Biochemist: The target is a VapC family toxin from a Mucilaginibacter type II toxin-antitoxin system: MQFLIDTHVLIWYLDGSEKLPDRIRNIINDTDNDIIVSIVSLWEVVIKTSKHKRLSIDITFADVYNHIVDRDYLLLNVSLQHLNTLETLTLHHGDPFDRMLIAQALTEGLTIISADRQFDAYPANVSW

The starting binder is an antibody Fv: VH: QVQLQQSGAELVKPGASVKLSCKASGYTFTNYRMNWVRQRPEQGLEWIGWINPSNGRTQYNEKFKGKATLTTDTSSSTAYMQLSRLTSEDSAVYFCARSPVLGGFDYWGQGTLVTVSA VL: DIVMTQSPATLSVTPGDRVSLSCRASQSVDDFLHWYQQKSHESPRLLIKYATRLLSGIPSRFSGSGSGSDFTLSINSVEPEDVGVYYCQNSFGLLRTFGAGTKLELK

Backbone model:
Amino acid sequence: MQFLIDTHVLIWYLDGSEKLPDRIRNIINDTDNDIIVSIVSLWEVVIKTSKHKRLSIDITFADVYNHIVDRDYLLLNVSLQHLNTLETLTLHHGDPFDRMLIAQALTEGLTIISADRQFDAYPANVSW
Amino acid sequence: QVQLQQSGAELVKPGASVKLSCKASGYTFTNYRMNWVRQRPEQGLEWIGWINPSNGRTQYNEKFKGKATLTTDTSSSTAYMQLSRLTSEDSAVYFCARSPVLGGFDYWGQGTLVTVSA
Amino acid sequence: DIVMTQSPATLSVTPGDRVSLSCRASQSVDDFLHWYQQKSHESPRLLIKYATRLLSGIPSRFSGSGSGSDFTLSINSVEPEDVGVYYCQNSFGLLRTFGAGTKLELK
């Protein structure tokens, strides 16, 4: 089973945060699942830490990158087809990182793991 | 080629302080946490704490707060641990070991023997 | 603090034996559990990360299993070079704790 996880879910997982439900933690830990992280999520981490806005008090870009490598998560780059899909999305909100994740999920047929209820406005599959 | 080279053995008197070093090579020093571990004679491993060289933040085992102080010098890729007010209970081998944030300690230094003797 | 309890404290074996070393956490640590081998007068060596993942260069006779709070290190057929102390260690949350170790020795 293939899951695209959003940036906050990845940070909460690394932090051991109680904001991450046990159900979701079990999905991420299950070795039969392919956990996919978008390059856009790494970009969001870099941007936020570069402006001294942290997604977590202790989690850095290096922590995120090293975890992806250490766990063998799949890294999903942005393709022209993702951009084609993005162009067709109705503008429900302004977060460019979220909109790209939705476009990638729709294009690749992936289920998104996110706590953000705004994703429910899109035709993508969202699990929480 | 990842290597952690620790400073040499120390023989010190009770009440003194000592500063141990751990020089890293073969990887980007600021990308990994540096852990310190104590092993007293014929005892198990005790985690002392870690430091994140990229931002200087530390986390200590409560047992070692006030005893150990962790620092780094990123220009020399070196981690340091200062042990204060040494007693015979502090006689041990001290290891440095790197880790990802949630990973295991994948590379270890050779250990530094500290002997506290009157 | 998460307490890691290892059993047995000492395990006496004959080469060729299949052995299992137990590690129990006082609360769930998911799969943030790692196993180390320490031979006499050496630094510890990481054998298994994330409960089940064998490090490159470690013999395939070693395997790990478990998740949550109960973990096992297995050695399919013990060899004389496997003598040493085996530690489990959690990396869940902010703190790191080691078990007290299991000493593996030859009869």
């Amino acid at each position: 089973m293939q899951f695209l996880i959003d940036t906050h879910v990845l940070i909460w997982y690394l932090d051991g945060s109680e904001k991450l439900p046990d159900r979701i933690r079990n999905i991420i830990n299950d070795t039969d699942n392919d956990i996919i992280v978008s390059i856009v999520s790494l970009w969001e981490v870099v941007i936020k830490t570069s402006k001294h806005k942290r997604l977590s008090i202790d989690i850095t870009f290096a922590d995120v990158y090293n975890h992806i490598v250490d766990r063998d998560y799949l890294l999903l780059n942005v393709s022209l087809q993702h951009l084609n899909t993005l162009e067709t999305l109705t503008l429900h909100h302004g977060d460019p990182f979220d909109r790209m994740l939705i476009a990638q999920a729709l294009t690749e047929g992936l289920t998104i793991i996110s706590a953000d209820r705004q994703f429910d406005a899109y035709p993508a599959n969202v699990s929480w | 080629q990842v290597q952690l080279q620790q400073s040499g053995a120390e023989l010190v008197k009770p009440g003194a302080s000592v500063k141990l070093s751990c020089k890293a090579s073969g990887y980007t020093f600021t990308n990994y946490r540096m852990n310190w571990v104590r092993q007293r004679p014929e005892q198990g491993l005790e985690w002392i704490g870690w430091i994140n060289p990229s931002n200087g933040r530390t986390q200590y085992n409560e047992k070692f707060k006030g005893k150990a102080t962790l620092t780094t010098d990123t220009s020399s890729s070196t981690a340091y641990m200062q042990l204060s007010r040494l007693t015979s209970e502090d006689s041990a081998v001290y290891f440095c070991a790197r880790s990802p944030v949630l990973g295991g300690f994948d590379y270890w230094g050779q250990g530094t023997l500290v002997t506290v003797s009157a | 603090d998460i307490v890691m309890t290892q059993s047995p404290a000492t395990l006496s074996v004959t080469p060729g034996d299949r052995v299992s070393l137990s590690c129990r956490a006082s609360q769930s640590v998911d799969d943030f559990l790692h196993w180390y081998q320490q031979k006499s007068h050496e630094s510890p060596r990481l054998l298994i990360k994330y409960a089940t993942r064998l490090l490159s260069g470690i013999p395939s006779r070693f395997s790990g299993s478990g998740s949550g709070s109960d973990f096992t290190l297995s050695i399919n057929s013990v060899e004389p070079e496997d003598v040493g102390v085996y530690y489990c260690q959690n990396s869940f949350g902010l703190l790191r704790t080691f078990g007290a170790g299991t000493k593996l020795e030859l009869k």

Where do they meet?

Structural biologist: On target helices and loops, where acidic Asp58, Asp63, Asp70 and Asp72 accompany Tyr13, Leu14 and Arg71. No binder here has been made or tested; structures and binding effects alike are predictions. Binder residues are marked heavy or light, and numbering runs sequentially along each chain.

Biochemist: Heavy Tyr32 rests against target Asn66, while heavy Arg33 bonds to target Asp63 and the Asp58 backbone. Is heavy p.Tyr32Arg with p.Arg33Met beneficial, detrimental or neutral?

Structural biologist: Strongly detrimental, by prediction. No reliable binding arrangement emerges. Losing the salt bridge to target Asp63 may matter, but the mutations cannot be separated.

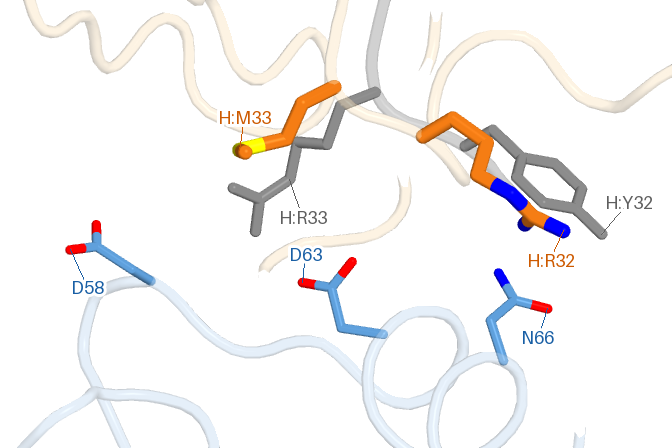
Heavy p.Tyr32Arg and p.Arg33Met, old side chains gray and new orange, with target Asp58, Asp63 and Asn66 in blue. Only one of the repeated predictions is pictured each time, with dashes for its possible hydrogen bonds; some don't hold up in repeat predictions, and the text doesn't count them.

Biochemist: Suppose we combine heavy p.Tyr32Ile, p.Ser54Ala and p.Leu102Phe with light p.Leu94Gly. The originals respectively meet target Asn66, graze Thr60, contact Leu14 and graze Asp58. An upgrade?

Structural biologist: More of a wash, as modelled. Heavy Phe102 reaches target Ile57 as well as Leu14, but contact with Ala62 and Asn66 diminishes, perhaps cancelling the gain.

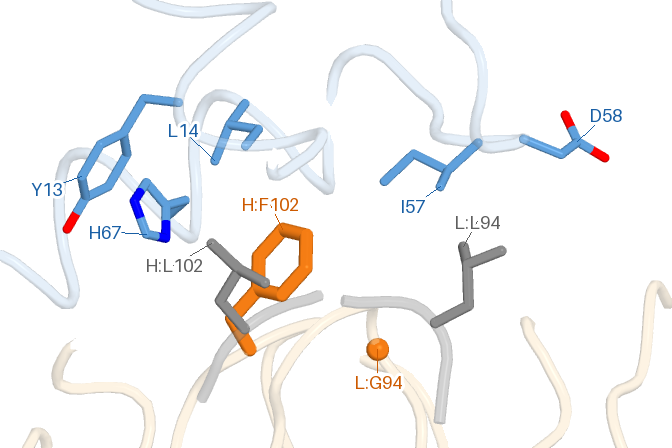
Heavy p.Leu102Phe and light p.Leu94Gly with target Leu14, Ile57 and Asp58.

Biochemist: Heavy Arg57 touches target Ile57 and pairs with Asp58. Light Tyr50 hydrogen-bonds to target Asp70 and lies against it and Arg71. How do heavy p.Arg57Lys and light p.Tyr50Glu affect recognition?

Structural biologist: Predicted recognition suffers badly, leaving the binder's placement uncertain. Replacing an aromatic ring with a carboxylate beside target Asp70 plausibly trades packing for repulsion.

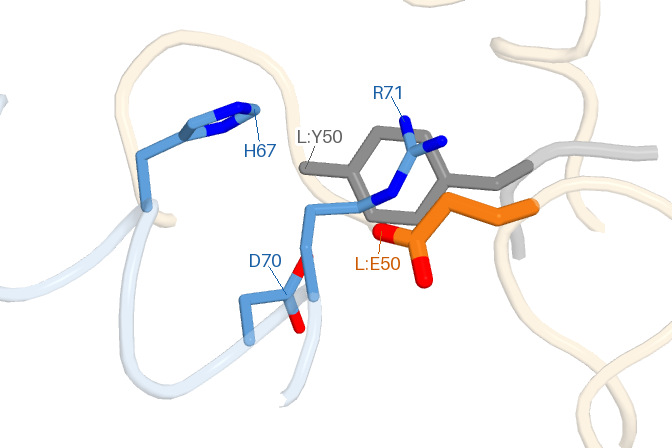
Light p.Tyr50Glu with target His67, Asp70 and Arg71.

Biochemist: Light p.Tyr50Ile replaces that same ring, alongside heavy p.Ser54Ile, where serine skims target Thr60. Does this variant beat the parent sequence?

Structural biologist: No, it is a far poorer predicted binder, without a trustworthy pose. Isoleucine adds no charge, so losing the ring and hydroxyl may be costly in itself, though the heavy mutation could contribute.

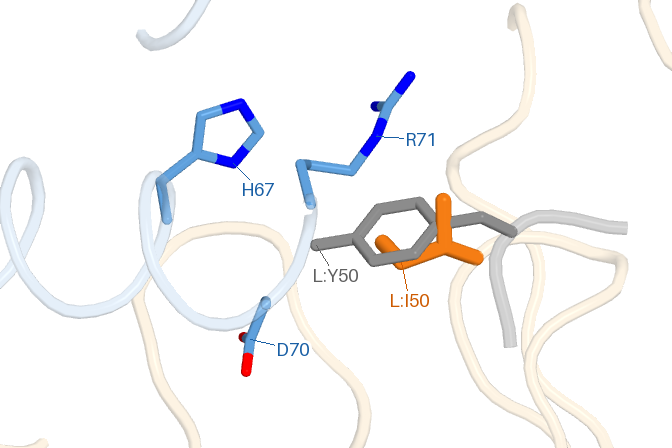
Light p.Tyr50Ile with target His67, Asp70 and Arg71.

Biochemist: Take heavy p.Tyr32Arg, p.Leu102Phe and p.Gly103Thr with light p.Lys49Arg. The first two positions contact target Asn66 and Leu14; the glycine brushes target Asp70, which the lysine salt-bridges. Is recognition compromised?

Structural biologist: Yes, in the prediction. The salt bridge survives and heavy Phe102 adds target Ile59 and His67. However, packing on target Ala62 disappears, and light Arg53 sits near the likewise positive target Arg71, which may outweigh those gains.

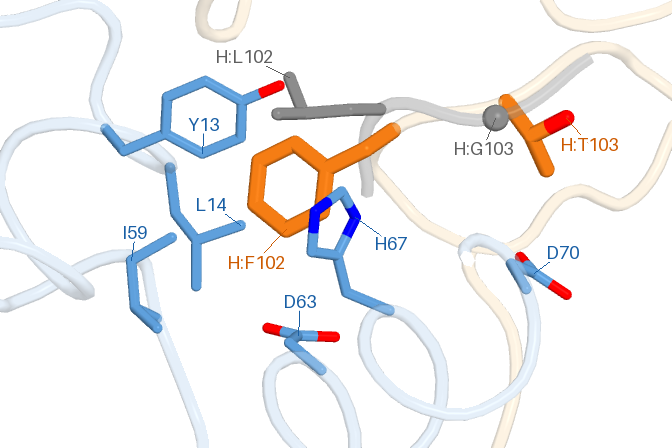
Heavy p.Leu102Phe and p.Gly103Thr with target Leu14, Ile59, His67 and Asp70.

Biochemist: Do heavy p.Tyr32Ser and p.Arg33Gly with light p.Asp31Gln and p.Tyr50Val reduce predicted binding? Light Asp31 pairs with target Arg71; the others engage target Asn66, Asp58, Asp63, Asp70 and Arg71.

Structural biologist: Yes, computed binding falls sharply. No convincing complex forms, probably because several charged and aromatic contacts go at once.

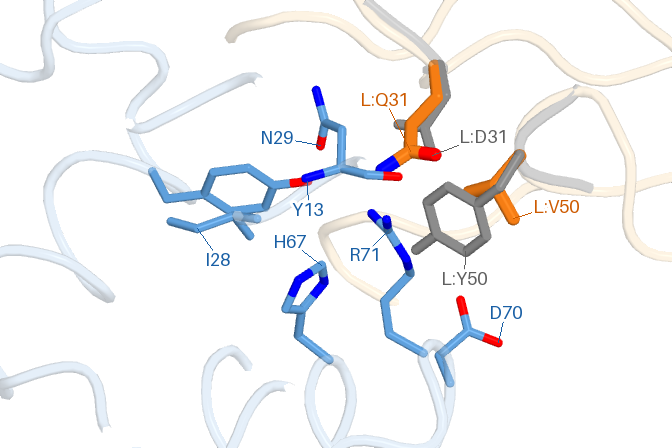
Light p.Tyr50Val and p.Asp31Gln overlaid on the parent pose, with target Asp70 and Arg71.

Biochemist: Heavy Gly103 brushes target Asp70, and light Arg53 salt-bridges target Asp72. Which label fits heavy p.Gly103Phe with light p.Arg53His: beneficial, detrimental or neutral?

Structural biologist: Severely detrimental is the prediction, with the geometry unresolved. Mostly uncharged histidine would pair poorly with aspartate, and phenylalanine may not fit where glycine does.

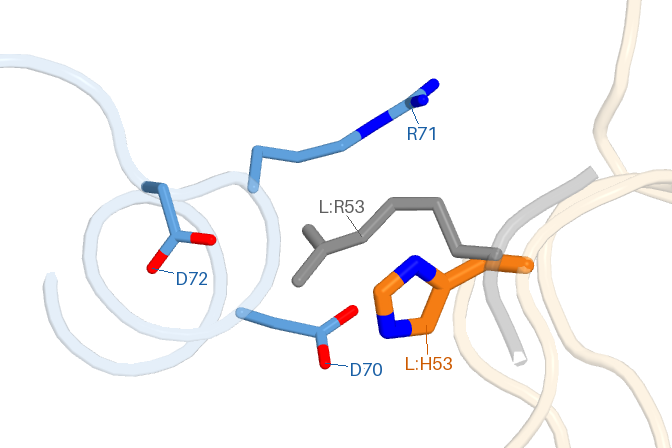
Light p.Arg53His with target Asp70, Arg71 and Asp72.

Biochemist: Would heavy p.Asn52Gly and p.Arg57Glu with light p.Asp31Asn and p.Leu94Phe be an upgrade? Heavy Arg57 and light Asp31 pair with target Asp58 and Arg71. The other two graze target Asp58, the asparagine also Thr60 and Asp63.

Structural biologist: No, a large predicted downgrade, with no dependable pose. Removing two salt bridges and facing target Asp58 with another acid could explain it.

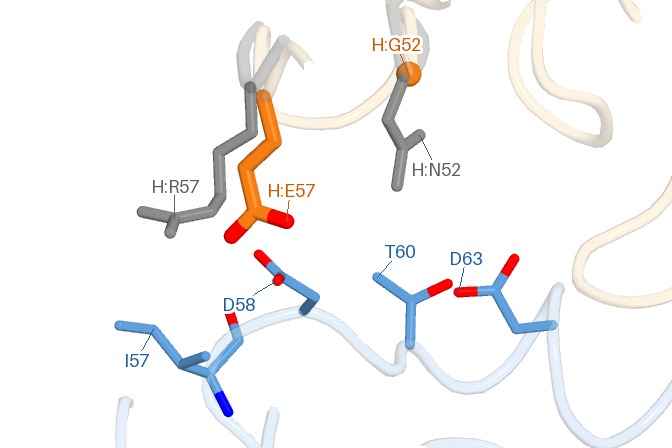
Heavy p.Arg57Glu and p.Asn52Gly overlaid on the parent pose, with target Asp58, Thr60 and Asp63.

Biochemist: Light Asp30 scarcely reaches target Arg25 and Asn29, while light Arg53 pairs with target Asp72. What do light p.Asp30Glu and p.Arg53Lys do to recognition?

Structural biologist: Predicted recognition improves, and this becomes the parent sequence. Light Glu30 salt-bridges target Arg25 and hydrogen-bonds to Asn29, presumably thanks to its extra methylene. Light Lys53 keeps target Asp72 and bonds to the Arg71 backbone. Either mutation could be responsible.

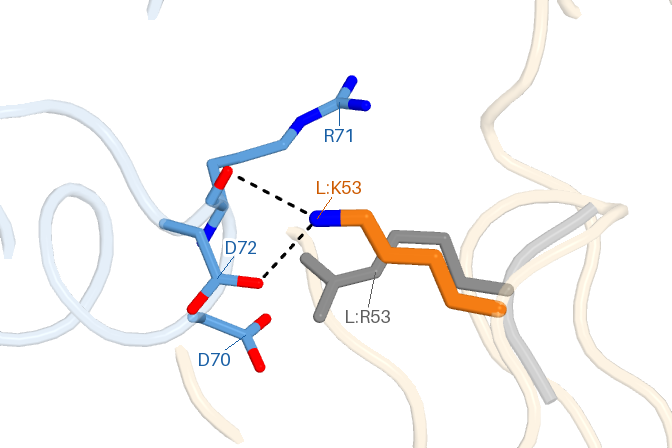
Light p.Arg53Lys with target Arg71 and Asp72.

Biochemist: Consider heavy p.Arg33Asp, p.Ser54Val and p.Pro100Leu with light p.Asp31Tyr. The originals respectively pair with target Asp63, skim Thr60, rest on Asp70 and pair with Arg71. Is this better than the new parent sequence?

Structural biologist: No, it is expected to bind far more poorly, and cannot be placed reliably. Charge reversal opposite target Asp63 is one suspect among several.

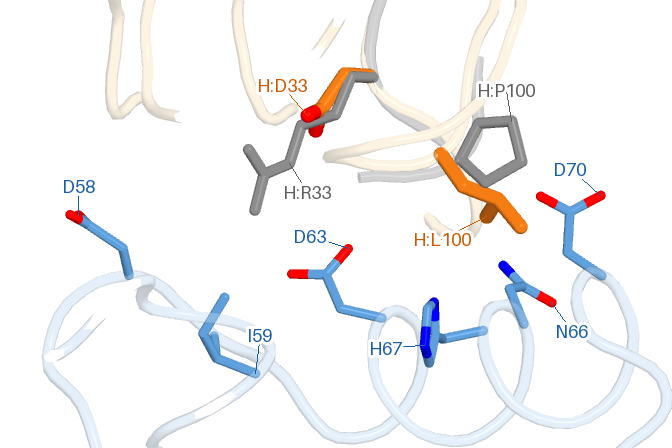
Heavy p.Arg33Asp and p.Pro100Leu overlaid on the parent pose, with target Asp58, Asp63 and Asp70.

Biochemist: Do heavy p.Arg57Lys and p.Gly103Ser compromise recognition? The arginine pairs with target Asp58; the glycine just reaches target Asp70.

Structural biologist: No, modelled recognition is essentially unaffected, so the parent sequence stays. Lysine preserves the salt bridge, suggesting either positive side chain serves. Serine hydrogen-bonds to target Asp70 without evident net benefit.

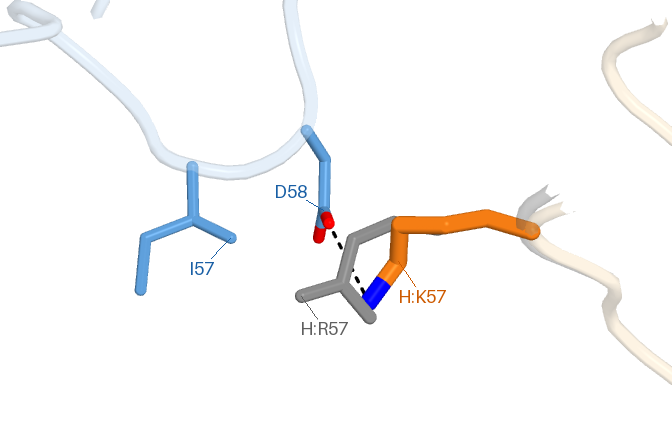
Heavy p.Arg57Lys with target Ile57 and Asp58.

Biochemist: Do heavy p.Ser54Gly, p.Arg57Lys and p.Val101Ile with light p.Gly93Arg reduce modelled binding? The heavy originals respectively graze target Thr60, pair with Asp58 and lean on Asp63; light Gly93 has no stable partner.

Structural biologist: No, they increase predicted binding, and all four enter the parent sequence. Heavy Ile101 adds hydrophobic contact with target Leu14 and Ile59, and light Arg93 bonds to the target Gly16 backbone. Heavy Asn52 and Asn55 gain hydrogen bonds to target Asp63 and the Asp58 backbone. Together these apparently outweigh the salt bridge lost at heavy Lys57.

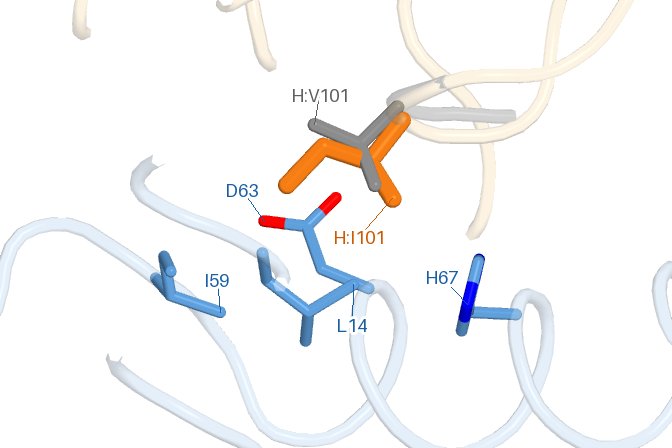
Heavy p.Val101Ile with target Leu14, Ile59 and Asp63.

Biochemist: Heavy Pro100 rests on target Asp70, which heavy Gly103 brushes. Is heavy p.Pro100Glu with p.Gly103Ser beneficial, detrimental or neutral?

Structural biologist: Detrimental, as computed. Serine again bonds to target Asp70, but glutamate brings a like charge close, and light Lys49 loses its bond to that aspartate's backbone. Repulsion seems likely.

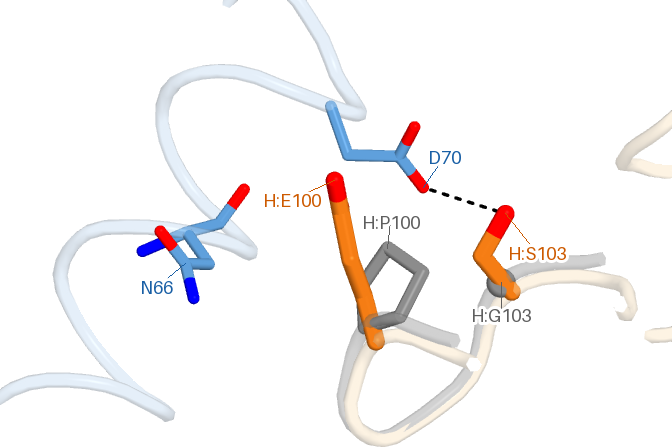
Heavy p.Pro100Glu and p.Gly103Ser with target Asn66 and Asp70.

Biochemist: Suppose we introduce heavy p.Tyr32Leu, p.Gly54Leu and p.Asn55Met with light p.Glu30Ala. The tyrosine meets target Asn66, the glycine nothing steadily, the asparagine target Asp58 and Thr60, and the glutamate target Arg25 and Asn29. An upgrade?

Structural biologist: No, a predicted downgrade. Heavy Leu54 and Met55 both settle against target Thr60, and neighbouring bonds rearrange, but heavy Met55 and light Ala30 lose their predecessors' polar bonds. The added packing apparently cannot compensate.

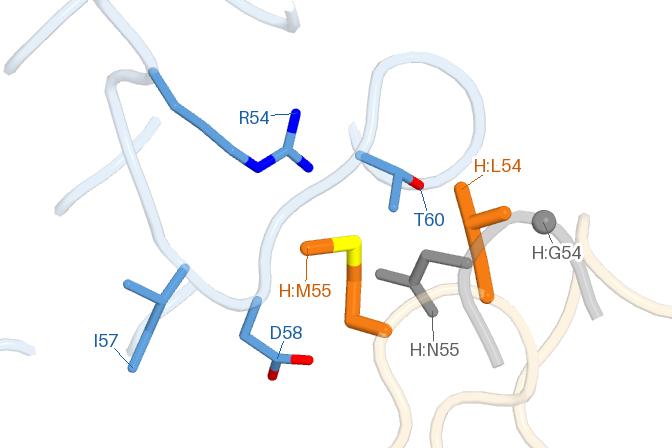
Heavy p.Asn55Met and p.Gly54Leu with target Arg54, Asp58 and Thr60.

Biochemist: Light Leu55 has no lasting contact, and light Leu94 only skims target Leu14. How do light p.Leu55Val and p.Leu94Asn affect recognition?

Structural biologist: Predicted recognition looks essentially the same. Neither replacement steadily engages the target, suggesting both positions are peripheral.

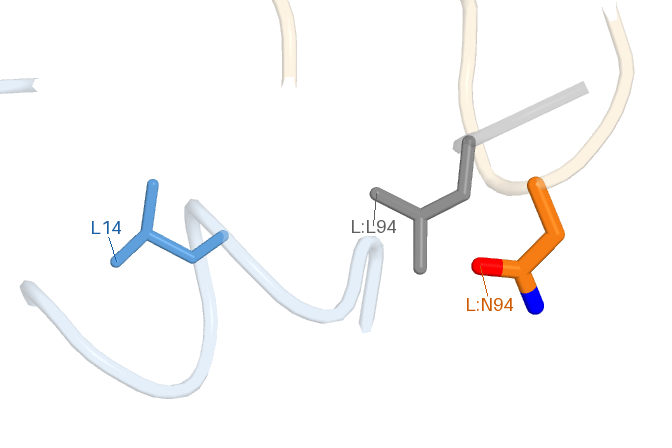
Light p.Leu94Asn with target Leu14.

Biochemist: Is heavy p.Pro100Glu with light p.Arg96Tyr predicted to bind better than the parent sequence? The proline lies against target Asp70; the arginine has no regular target partner.

Structural biologist: No, it is the poorer predicted binder. Light Tyr96 makes no steady contact, while glutamate again crowds target Asp70 and light Lys49 loses its backbone bond. The recurrence implicates heavy Glu100, through repulsion or the loss of proline's rigidity.

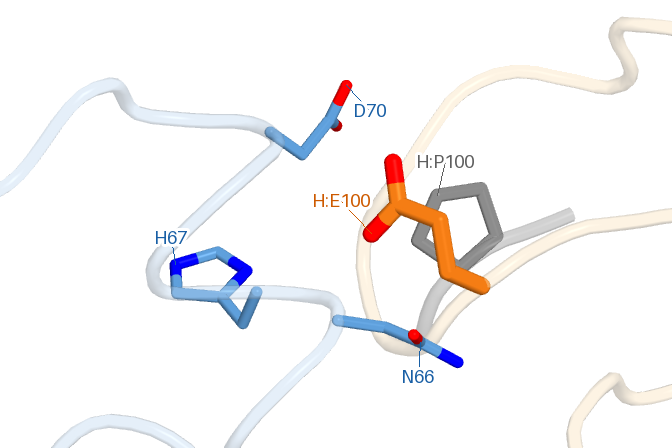
Heavy p.Pro100Glu with target Asn66, His67 and Asp70.

Biochemist: Which design is best overall?

Structural biologist: The one carrying heavy p.Ser54Gly, p.Arg57Lys and p.Val101Ile with light p.Asp30Glu, p.Arg53Lys and p.Gly93Arg: VH: QVQLQQSGAELVKPGASVKLSCKASGYTFTNYRMNWVRQRPEQGLEWIGWINPGNGKTQYNEKFKGKATLTTDTSSSTAYMQLSRLTSEDSAVYFCARSPILGGFDYWGQGTLVTVSA VL: DIVMTQSPATLSVTPGDRVSLSCRASQSVEDFLHWYQQKSHESPRLLIKYATKLLSGIPSRFSGSGSGSDFTLSINSVEPEDVGVYYCQNSFRLLRTFGAGTKLELK

It is predicted to be far better than the start, with moderate confidence in its interface.

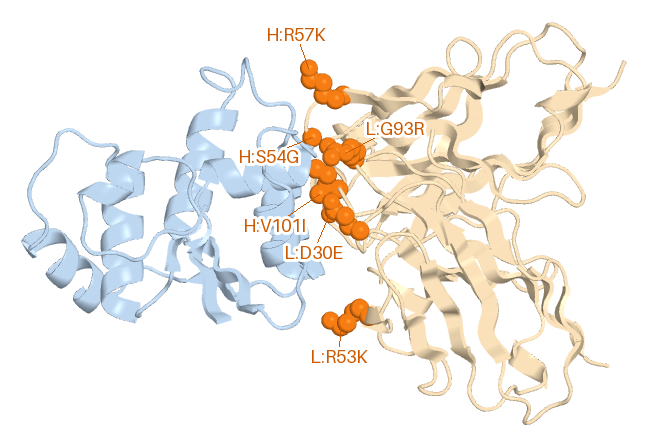
The final complex, target pale blue and binder pale orange, with mutated side chains as orange spheres.

Biochemist: What does this target want from a binder?

Structural biologist: The predictions favor complementary charges: heavy Arg33, light Lys49 and light Lys53 facing target Asp63, Asp70 and Asp72, and light Glu30 and Asp31 facing target Arg25 and Arg71. They favor hydrophobic heavy Ile101 and Leu102 around target Leu14, and aromatic light Phe32 and Tyr50 against target Tyr13 and Asp70. Heavy Asn52, heavy Asn55 and light Arg93 supply hydrogen bonds.

They disfavor acids beside the target's aspartates, replacing heavy Arg33 or light Tyr50, and trading polar bonds for bulk. Because every variant combines mutations, each single-position preference remains an inference.